# Mutating a minibinder against a CENP-V/GFA domain-containing protein

The target was a CENP-V/GFA domain-containing protein from Pseudomonadota.

Target sequence: MAMQPYKGSCHCGAIQFSFEAEPFIHGIRCNCSFCAKRGTMMHLVPGAKFDIKAQEGSLGQYQWGAKTAKHYFCRNCGVTTFSEASKWPGQYIVNLGCVDGVDTFALETKVFDGKNLL

Starting binder sequence: SNLFPNLPPKIRADFEEHAEKFRDIIRDARRNGQTINEAFKNDPEAKAFAEEQDDEFIMLWYLWLEEQQ

Predicted complex (target, then binder):
């Protein structure tokens, strides 16, 4: 399937982002303590055209444990937006719930058992 | 793979490098019907490697490995 443009945002619009990807068939859910509390369906996306436009001060960041992955969220509305693995700067894992035109209830779920595997 | 149809080349190279390093453990786990993660927890070097990675990397790598069977 061909690459297409996507746009996404948090709920209030303070954080907006765009990228190109093939249409999504699957989304990833992880059941570790952090992911369970966020409730997100995730997917890695190509970073070459990933663009972030955020209002000043709106892009919050969280890191936990000994891991260095950066987890971004909107400081205004609280919505989780995307994450960046420290090993690959400029490559993002997006909350598919923030992506326009993606119906996470229609996607097939790939489950990662992070509760037992992390 | 179906989950990663357009895996960026650098990520694929990293995934393949680590898979080659632990090739024998991965092969034996697949033959025994054991998950890769279970096998890694039972091998001190593989366990230490997994514990040093950020959670996003290790999650994506384990998912990718499961699809390479």
């Amino acid at each position: 399937m061909a690459m297409q443009p996507y746009k996404g945002s948090c709920h209030c619009g303070a954080i907006q982002f765009s990228f190109e990807a093939e249409p999504f068939i699957h989304g990833i859910r992880c059941n570790c303590s952090f992911c369970a509390k966020r409730g997100t369906m995730m997917h890695l996306v190509p970073g070459a055209k990933f663009d972030i436009k955020a209002q000043e001060g709106s892009l919050g960041q969280y890191q936990w444990g000994a891991k260095t992955a950066k987890h971004y969220f909107c400081r205004n509305c609280g919505v989780t937006t995307f994450s960046e693995a420290s090993k690959w700067p400029g490559q993002y894992i997006v909350n598919l719930g923030c992506v326009d035109g993606v119906d996470t209830f229609a996607l097939e779920t790939k489950v990662f058992d992070g509760k037992n595997l992390l | 793979s179906n989950l990663f149809p357009n895996l960026p080349p650098k990520i694929r190279a990293d995934f393949e490098e680590h898979a080659e390093k632990f090739r024998d453990i991965i092969r034996d786990a697949r033959r025994n019907g054991q998950t890769i993660n279970e096998a890694f927890k039972n091998d001190p070097e593989a366990k230490a490697f997994a514990e040093e990675q950020d959670d996003e990397f290790i999650m994506l790598w384990y998912l990718w490995l499961e699809e390479q069977q």

Every structure and every effect on binding reported here was computed, not measured.

## I11→V + D55→E + E56→R

Against the starting design, the first baseline, I11→V + D55→E + E56→R was at a large disadvantage in predicted binding. The candidate could not be placed reliably on the target. Binder E56 had rested against target A69, H71, A85 and I93, where a longer, oppositely charged arginine may have fitted badly, although that mutation was not tested alone.

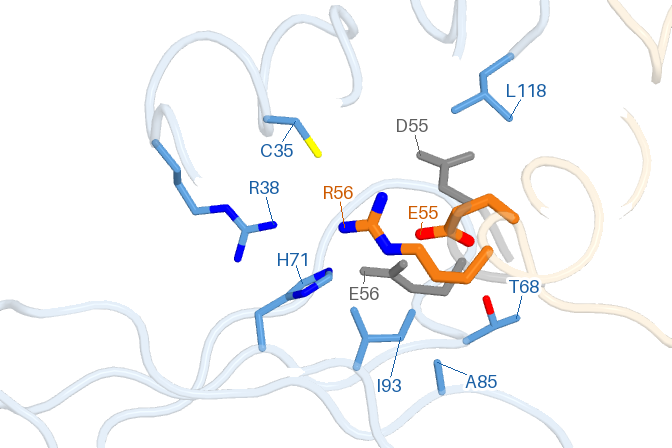
E56→R and D55→E near target H71, A85, I93 and L118, with old side chains gray, new ones orange and target residues blue. These views use one predicted model apiece and draw its polar contacts as dashes; the text follows the consensus of the predictions, so the two can differ.

## M59→H

M59→H was predicted to be unfavorable for binding and was dropped. The methionine had touched target M42 and F112; histidine kept F112 but traded M42 for C30 and L118. A rigid, polar ring probably suited this nonpolar patch less than a flexible, hydrophobic chain.

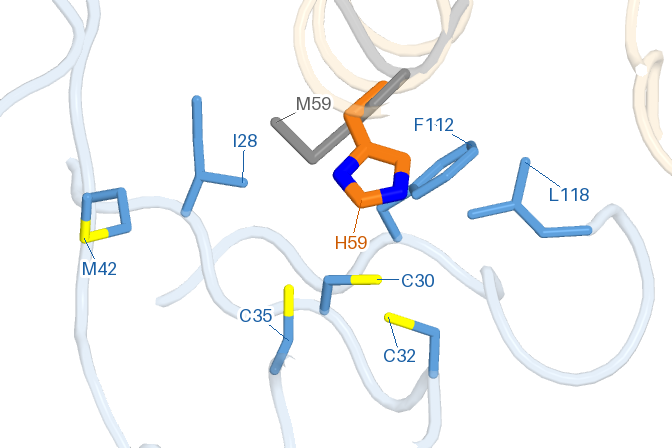
M59→H among target C30, M42, F112 and L118.

## K10→E + D55→E

In the K10→E + D55→E candidate, modelled recognition of the target improved, making it the new baseline. Binder K10 had only grazed target W88, whereas E10 hydrogen-bonded to target Q91. At binder position 55, glutamate gave up the salt bridge to target K67 and formed hydrogen bonds with target W64 and H71. Its extra methylene plausibly brought the carboxylate within reach of both rings, but either mutation could have supplied the gain.

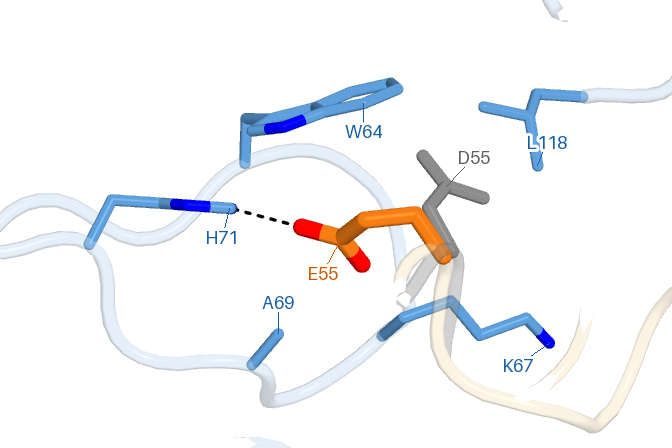
D55→E with target W64, K67, A69, H71 and L118.

## L60→D

With L60→D, the binder was expected to bind less strongly than the baseline. Leucine had lain against target L44, W88 and I93, and aspartate retained only W88. The likely cost was a short, charged group that left a hydrophobic surface poorly covered.

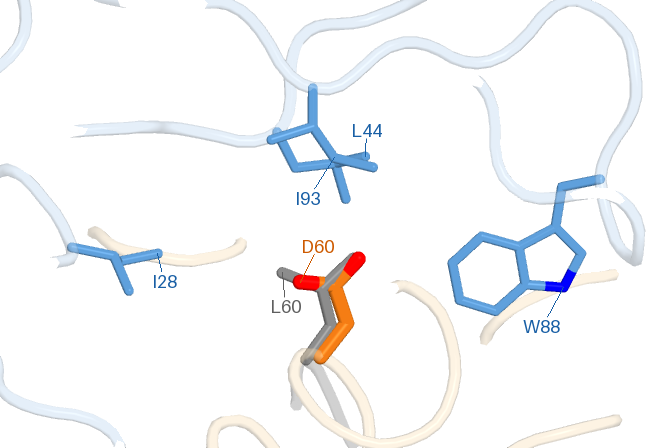
L60→D facing target I28, L44, W88 and I93.

## L3→I + E51→T + E56→Q

Modelling suggested that L3→I + E51→T + E56→Q left recognition about unchanged, so the baseline stayed. Binder I3 preserved most of leucine's packing and its backbone hydrogen bond to target H43, while position 51 remained peripheral. Binder Q56 still met target H71, S83 and I93, suggesting that a negative charge was not essential there.

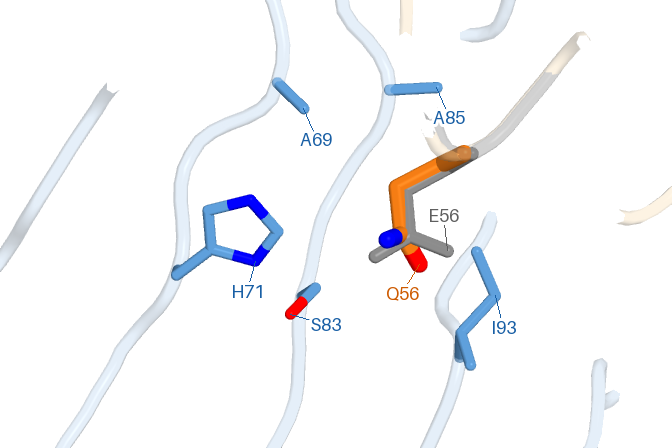
E56→Q beside target A69, H71, S83, A85 and I93.

## L3→Y + F4→L + F57→K

The L3→Y + F4→L + F57→K candidate was predicted to bind far less tightly than the baseline. Tyrosine lost leucine's contacts with target I28 and H43, and binder L4 scarcely reached target L44. Binder K57 stayed against target K87 and W88, but put a positive charge beside another in place of an aromatic ring. Any of these changes could have contributed.

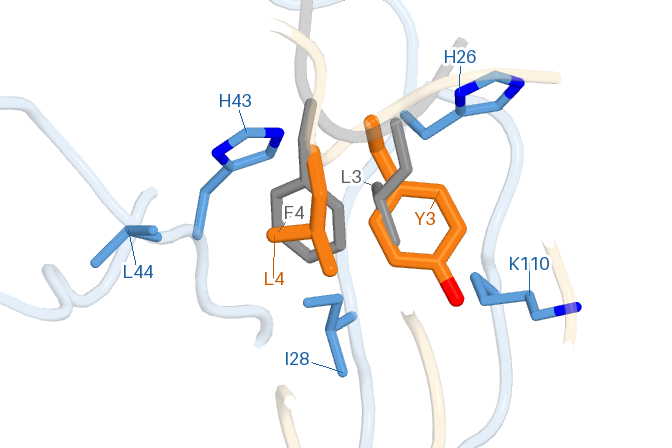
L3→Y and F4→L with target H26, I28, H43, L44 and K110.

## L3→A + P8→L + L63→M

For L3→A + P8→L + L63→M versus the baseline, computed binding strongly favored the baseline. Alanine made a backbone hydrogen bond to target H26 but lost the packing against target H26, I28, H43 and K110. Binder L8 and M63 both gained contacts, which pointed to the shortened residue 3 as a cause without isolating it.

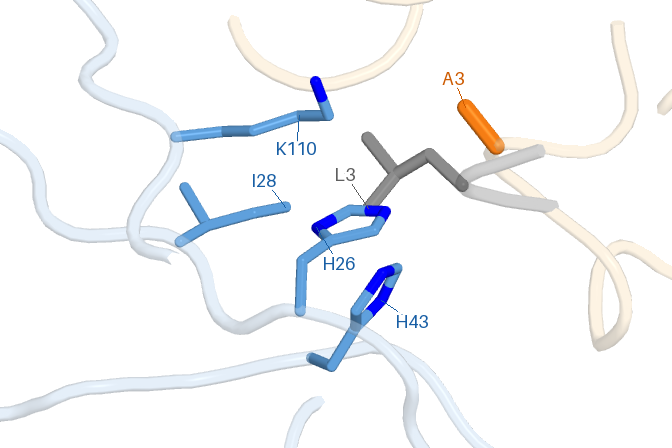
L3→A near target H26, I28, H43 and K110.

## L3→D

L3→D alone had an unfavorable predicted effect on binding. Aspartate merely brushed target H26, losing leucine's packing and the backbone hydrogen bond to target H43. This single mutation supported the inference that the site preferred a sizeable aliphatic side chain to a small, charged one.

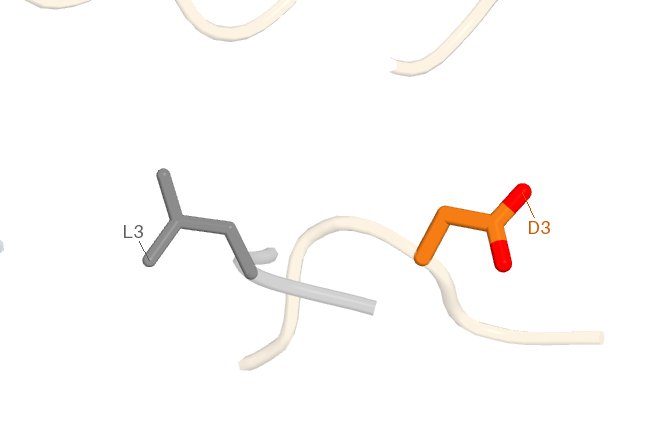
L3→D, with the previous binder superimposed on the new pose.

## W61→F

In the W61→F candidate, predicted recognition roughly equalled that of the baseline, which was retained. Neither aromatic residue made a lasting contact with the target, consistent with a position outside the interface.

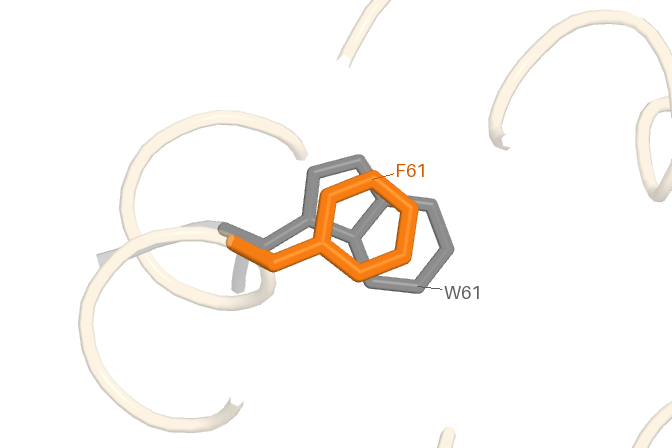
W61→F, with no target residue near enough to be drawn.

## D54→Q + L60→V + L63→N

Mutated by D54→Q + L60→V + L63→N, the binder was expected to bind far less strongly, and no dependable bound arrangement emerged. Binder D54 had hydrogen-bonded to target S86, while the two leucines had covered target L44, W88, I93, I28 and F112. Lengthening and neutralizing the aspartate while removing hydrophobic bulk may have disturbed several anchors at once.

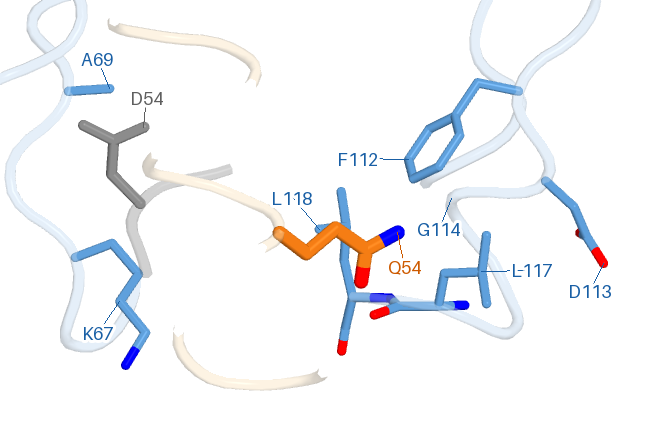
D54→Q, with the candidate overlaid on the earlier pose and target K67, A69, F112 and L118 among the residues drawn.

## A50→R

The model suggested that A50→R enhanced recognition, and the mutation joined the baseline. Alanine had made no persistent target contact. Arginine reached target L117, lying against it and hydrogen-bonding to its backbone. A long chain tipped with hydrogen-bond donors apparently bridged a gap that a methyl group could not.

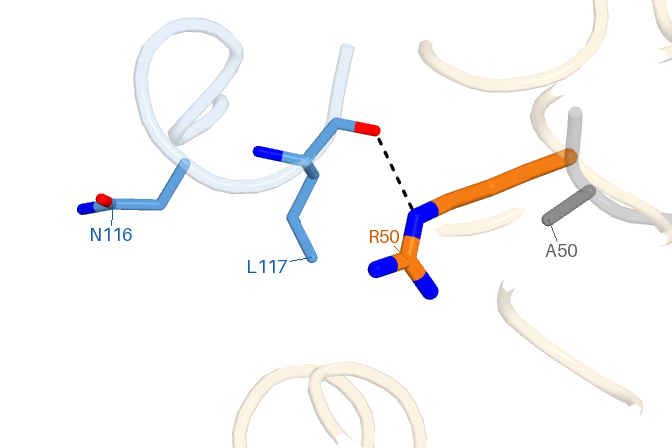
A50→R beside target N116 and L117.

## L3→M + N37→Q

The L3→M + N37→Q candidate was predicted to bind about as tightly as the baseline and was not kept. Methionine preserved most of leucine's contacts. Binder N37 had touched only target L117; the longer glutamine also met target F112 and hydrogen-bonded to the backbone of target V111 and D113. Binder L63 lost target F112, possibly offsetting those additions.

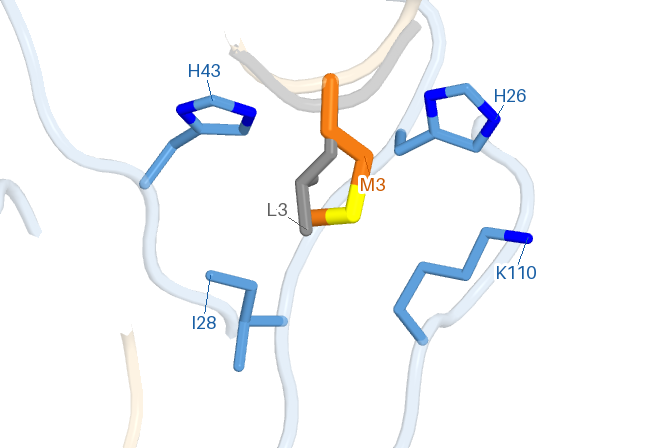
L3→M with target H26, I28, H43 and K110.

## L3→Y + F15→M + Y62→Q

Between L3→Y + F15→M + Y62→Q and the baseline, the baseline held a large predicted binding advantage. Tyrosine again failed to reproduce leucine's packing, and binder M15 lost the contact that phenylalanine had made with target W88. Binder Q62 gained hydrogen bonds to the backbone of target V111 and D113, apparently too little to compensate.

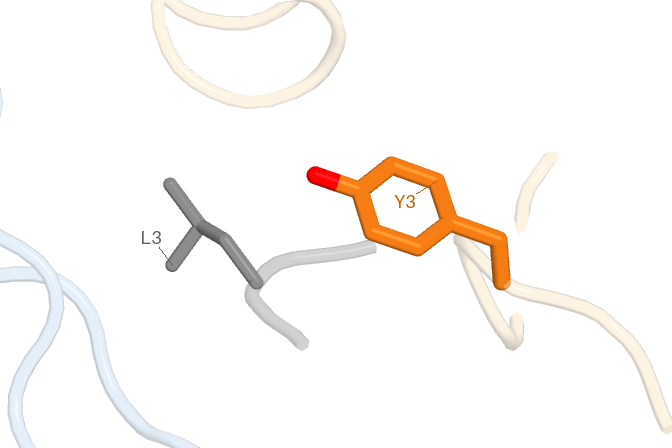
L3→Y, with the previous binder overlaid on the new pose.

## E51→D + D54→F + M59→Y

E51→D + D54→F + M59→Y was computed to be highly unfavorable and yielded no reliable complex. Binder E51 had lacked a steady partner, making the other mutations likelier causes. Phenylalanine could not replace the aspartate's hydrogen bonding to target T68, A69 and S86, and tyrosine may have been too bulky for methionine's place against target I28, M42 and F112.

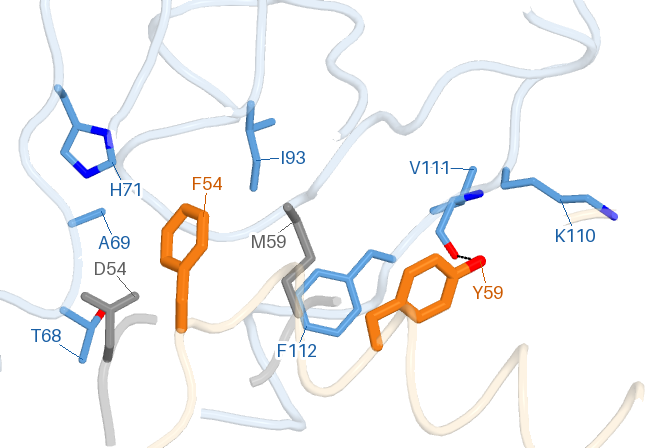
D54→F and M59→Y with target T68, A69, H71, I93 and F112.

## K41→A + E51→K

With K41→A + E51→K, modelled recognition was about level with the baseline, which stood. Alanine gave up most of lysine's packing against target N116 and L117, and binder position 51 stayed clear of the target despite the charge reversal. Neither position appeared to contribute much.

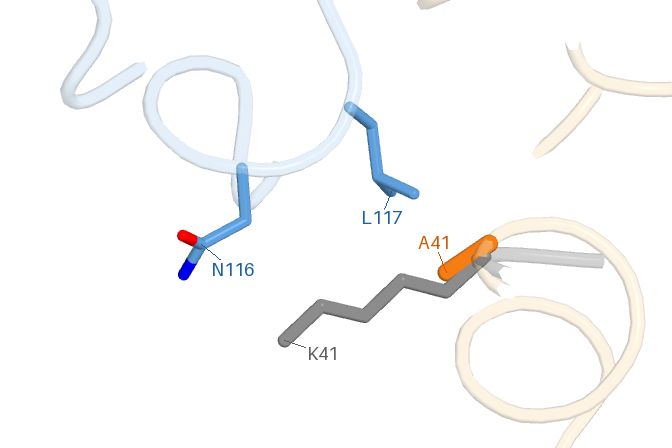
K41→A near target N116 and L117.

## P5→A + H18→Y + N37→Q

Carrying P5→A + H18→Y + N37→Q, the binder was expected to bind more strongly, and it became the baseline. Binder Q37 again hydrogen-bonded to the backbone of target V111 and D113, and binder Y18 hydrogen-bonded to target K87, which histidine had hardly reached. Binder A5 loosened from target E22, while binder N2 gained target P23 and I25 and binder L3 lost its backbone hydrogen bond. Since N37→Q had earlier been part of a tie, no single mutation could be credited.

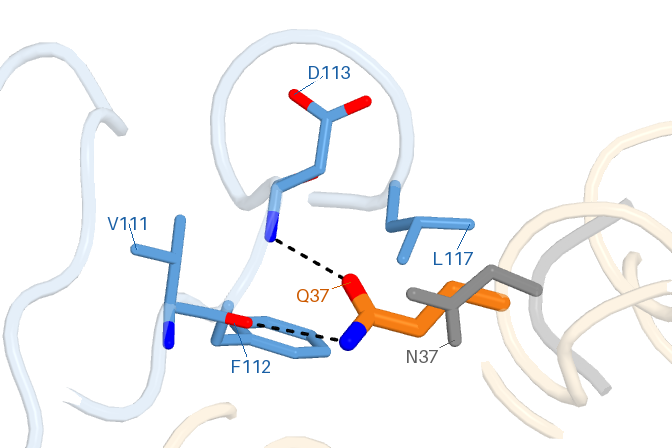
N37→Q alongside target V111, F112, D113 and L117.

## Y18→E

The calculations suggested that Y18→E had little effect on recognition, and tyrosine was kept. Glutamate lost the hydrogen bond to target K87, while binder D14 came to rest against that lysine. Either the bond mattered little or the new contact made up for it.

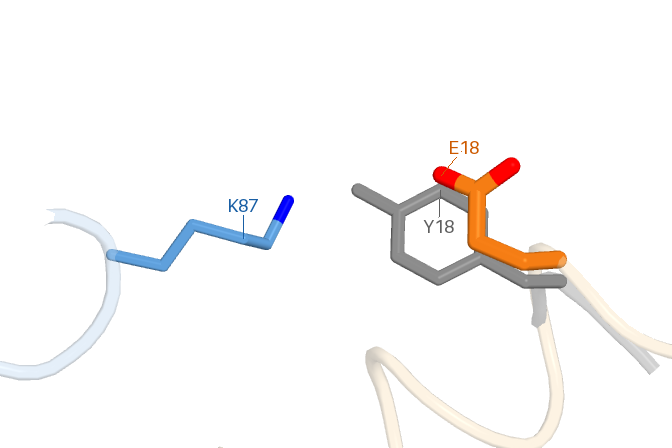
Y18→E with target K87.

## D14→P + R50→Q + L60→Y

Taken as a whole, D14→P + R50→Q + L60→Y was predicted to bind far less tightly than the baseline. Proline removed a hydrogen bond to target W88 and may have strained the binder's first helix. Binder Q50 kept the hydrogen bond to target L117 but lost the packing. Binder Y60 gained contacts, including target I28 and W88, so lost contacts alone did not clearly explain so large a decline.

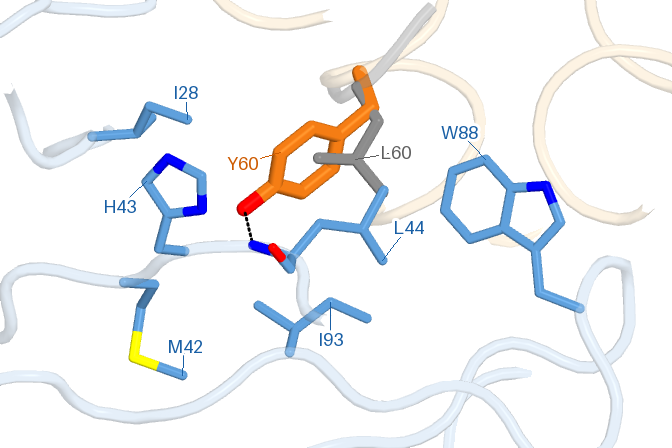
L60→Y among target I28, L44, W88 and I93.

## The final design and what the target favored

The best design carried P5→A + K10→E + H18→Y + N37→Q + A50→R + D55→E. Its interface was confidently modelled, and its predicted binding was far better than that of the starting design.

Final sequence: SNLFANLPPEIRADFEEYAEKFRDIIRDARRNGQTIQEAFKNDPEAKAFREEQDEEFIMLWYLWLEEQQ

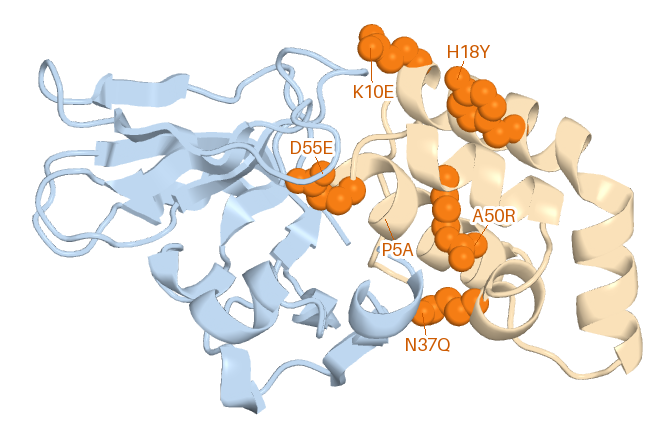
The final complex, with the target pale blue, the binder pale orange and the side chains that differ from the start as orange spheres.

The predictions favored hydrophobic, nonaromatic side chains at three binder positions: leucine at 3 against target I28, H43 and K110, with isoleucine or methionine apparently tolerated; methionine at 59 against target M42 and F112; and leucine at 60 against target L44 and I93. Binder F15 and F57 lay against target W88, although neither was tested alone.

Around this core, they favored polar side chains with suitable reach. Binder D54 bonded to target S86, binder E55 to target W64 and H71, and binder Q37 and R50 to backbone near the target's C terminus. Only the arginine's benefit was isolated. Binder position 56 accepted glutamate or glutamine, and positions 18, 41, 51 and 61 tolerated some variation.

The predictions disfavored aspartate at binder positions 3 and 60 and histidine at 59. On the weaker evidence of combined mutations, they also argued against alanine or tyrosine at 3, proline at 14, arginine at 56, tyrosine at 59 or 60, and replacing D54.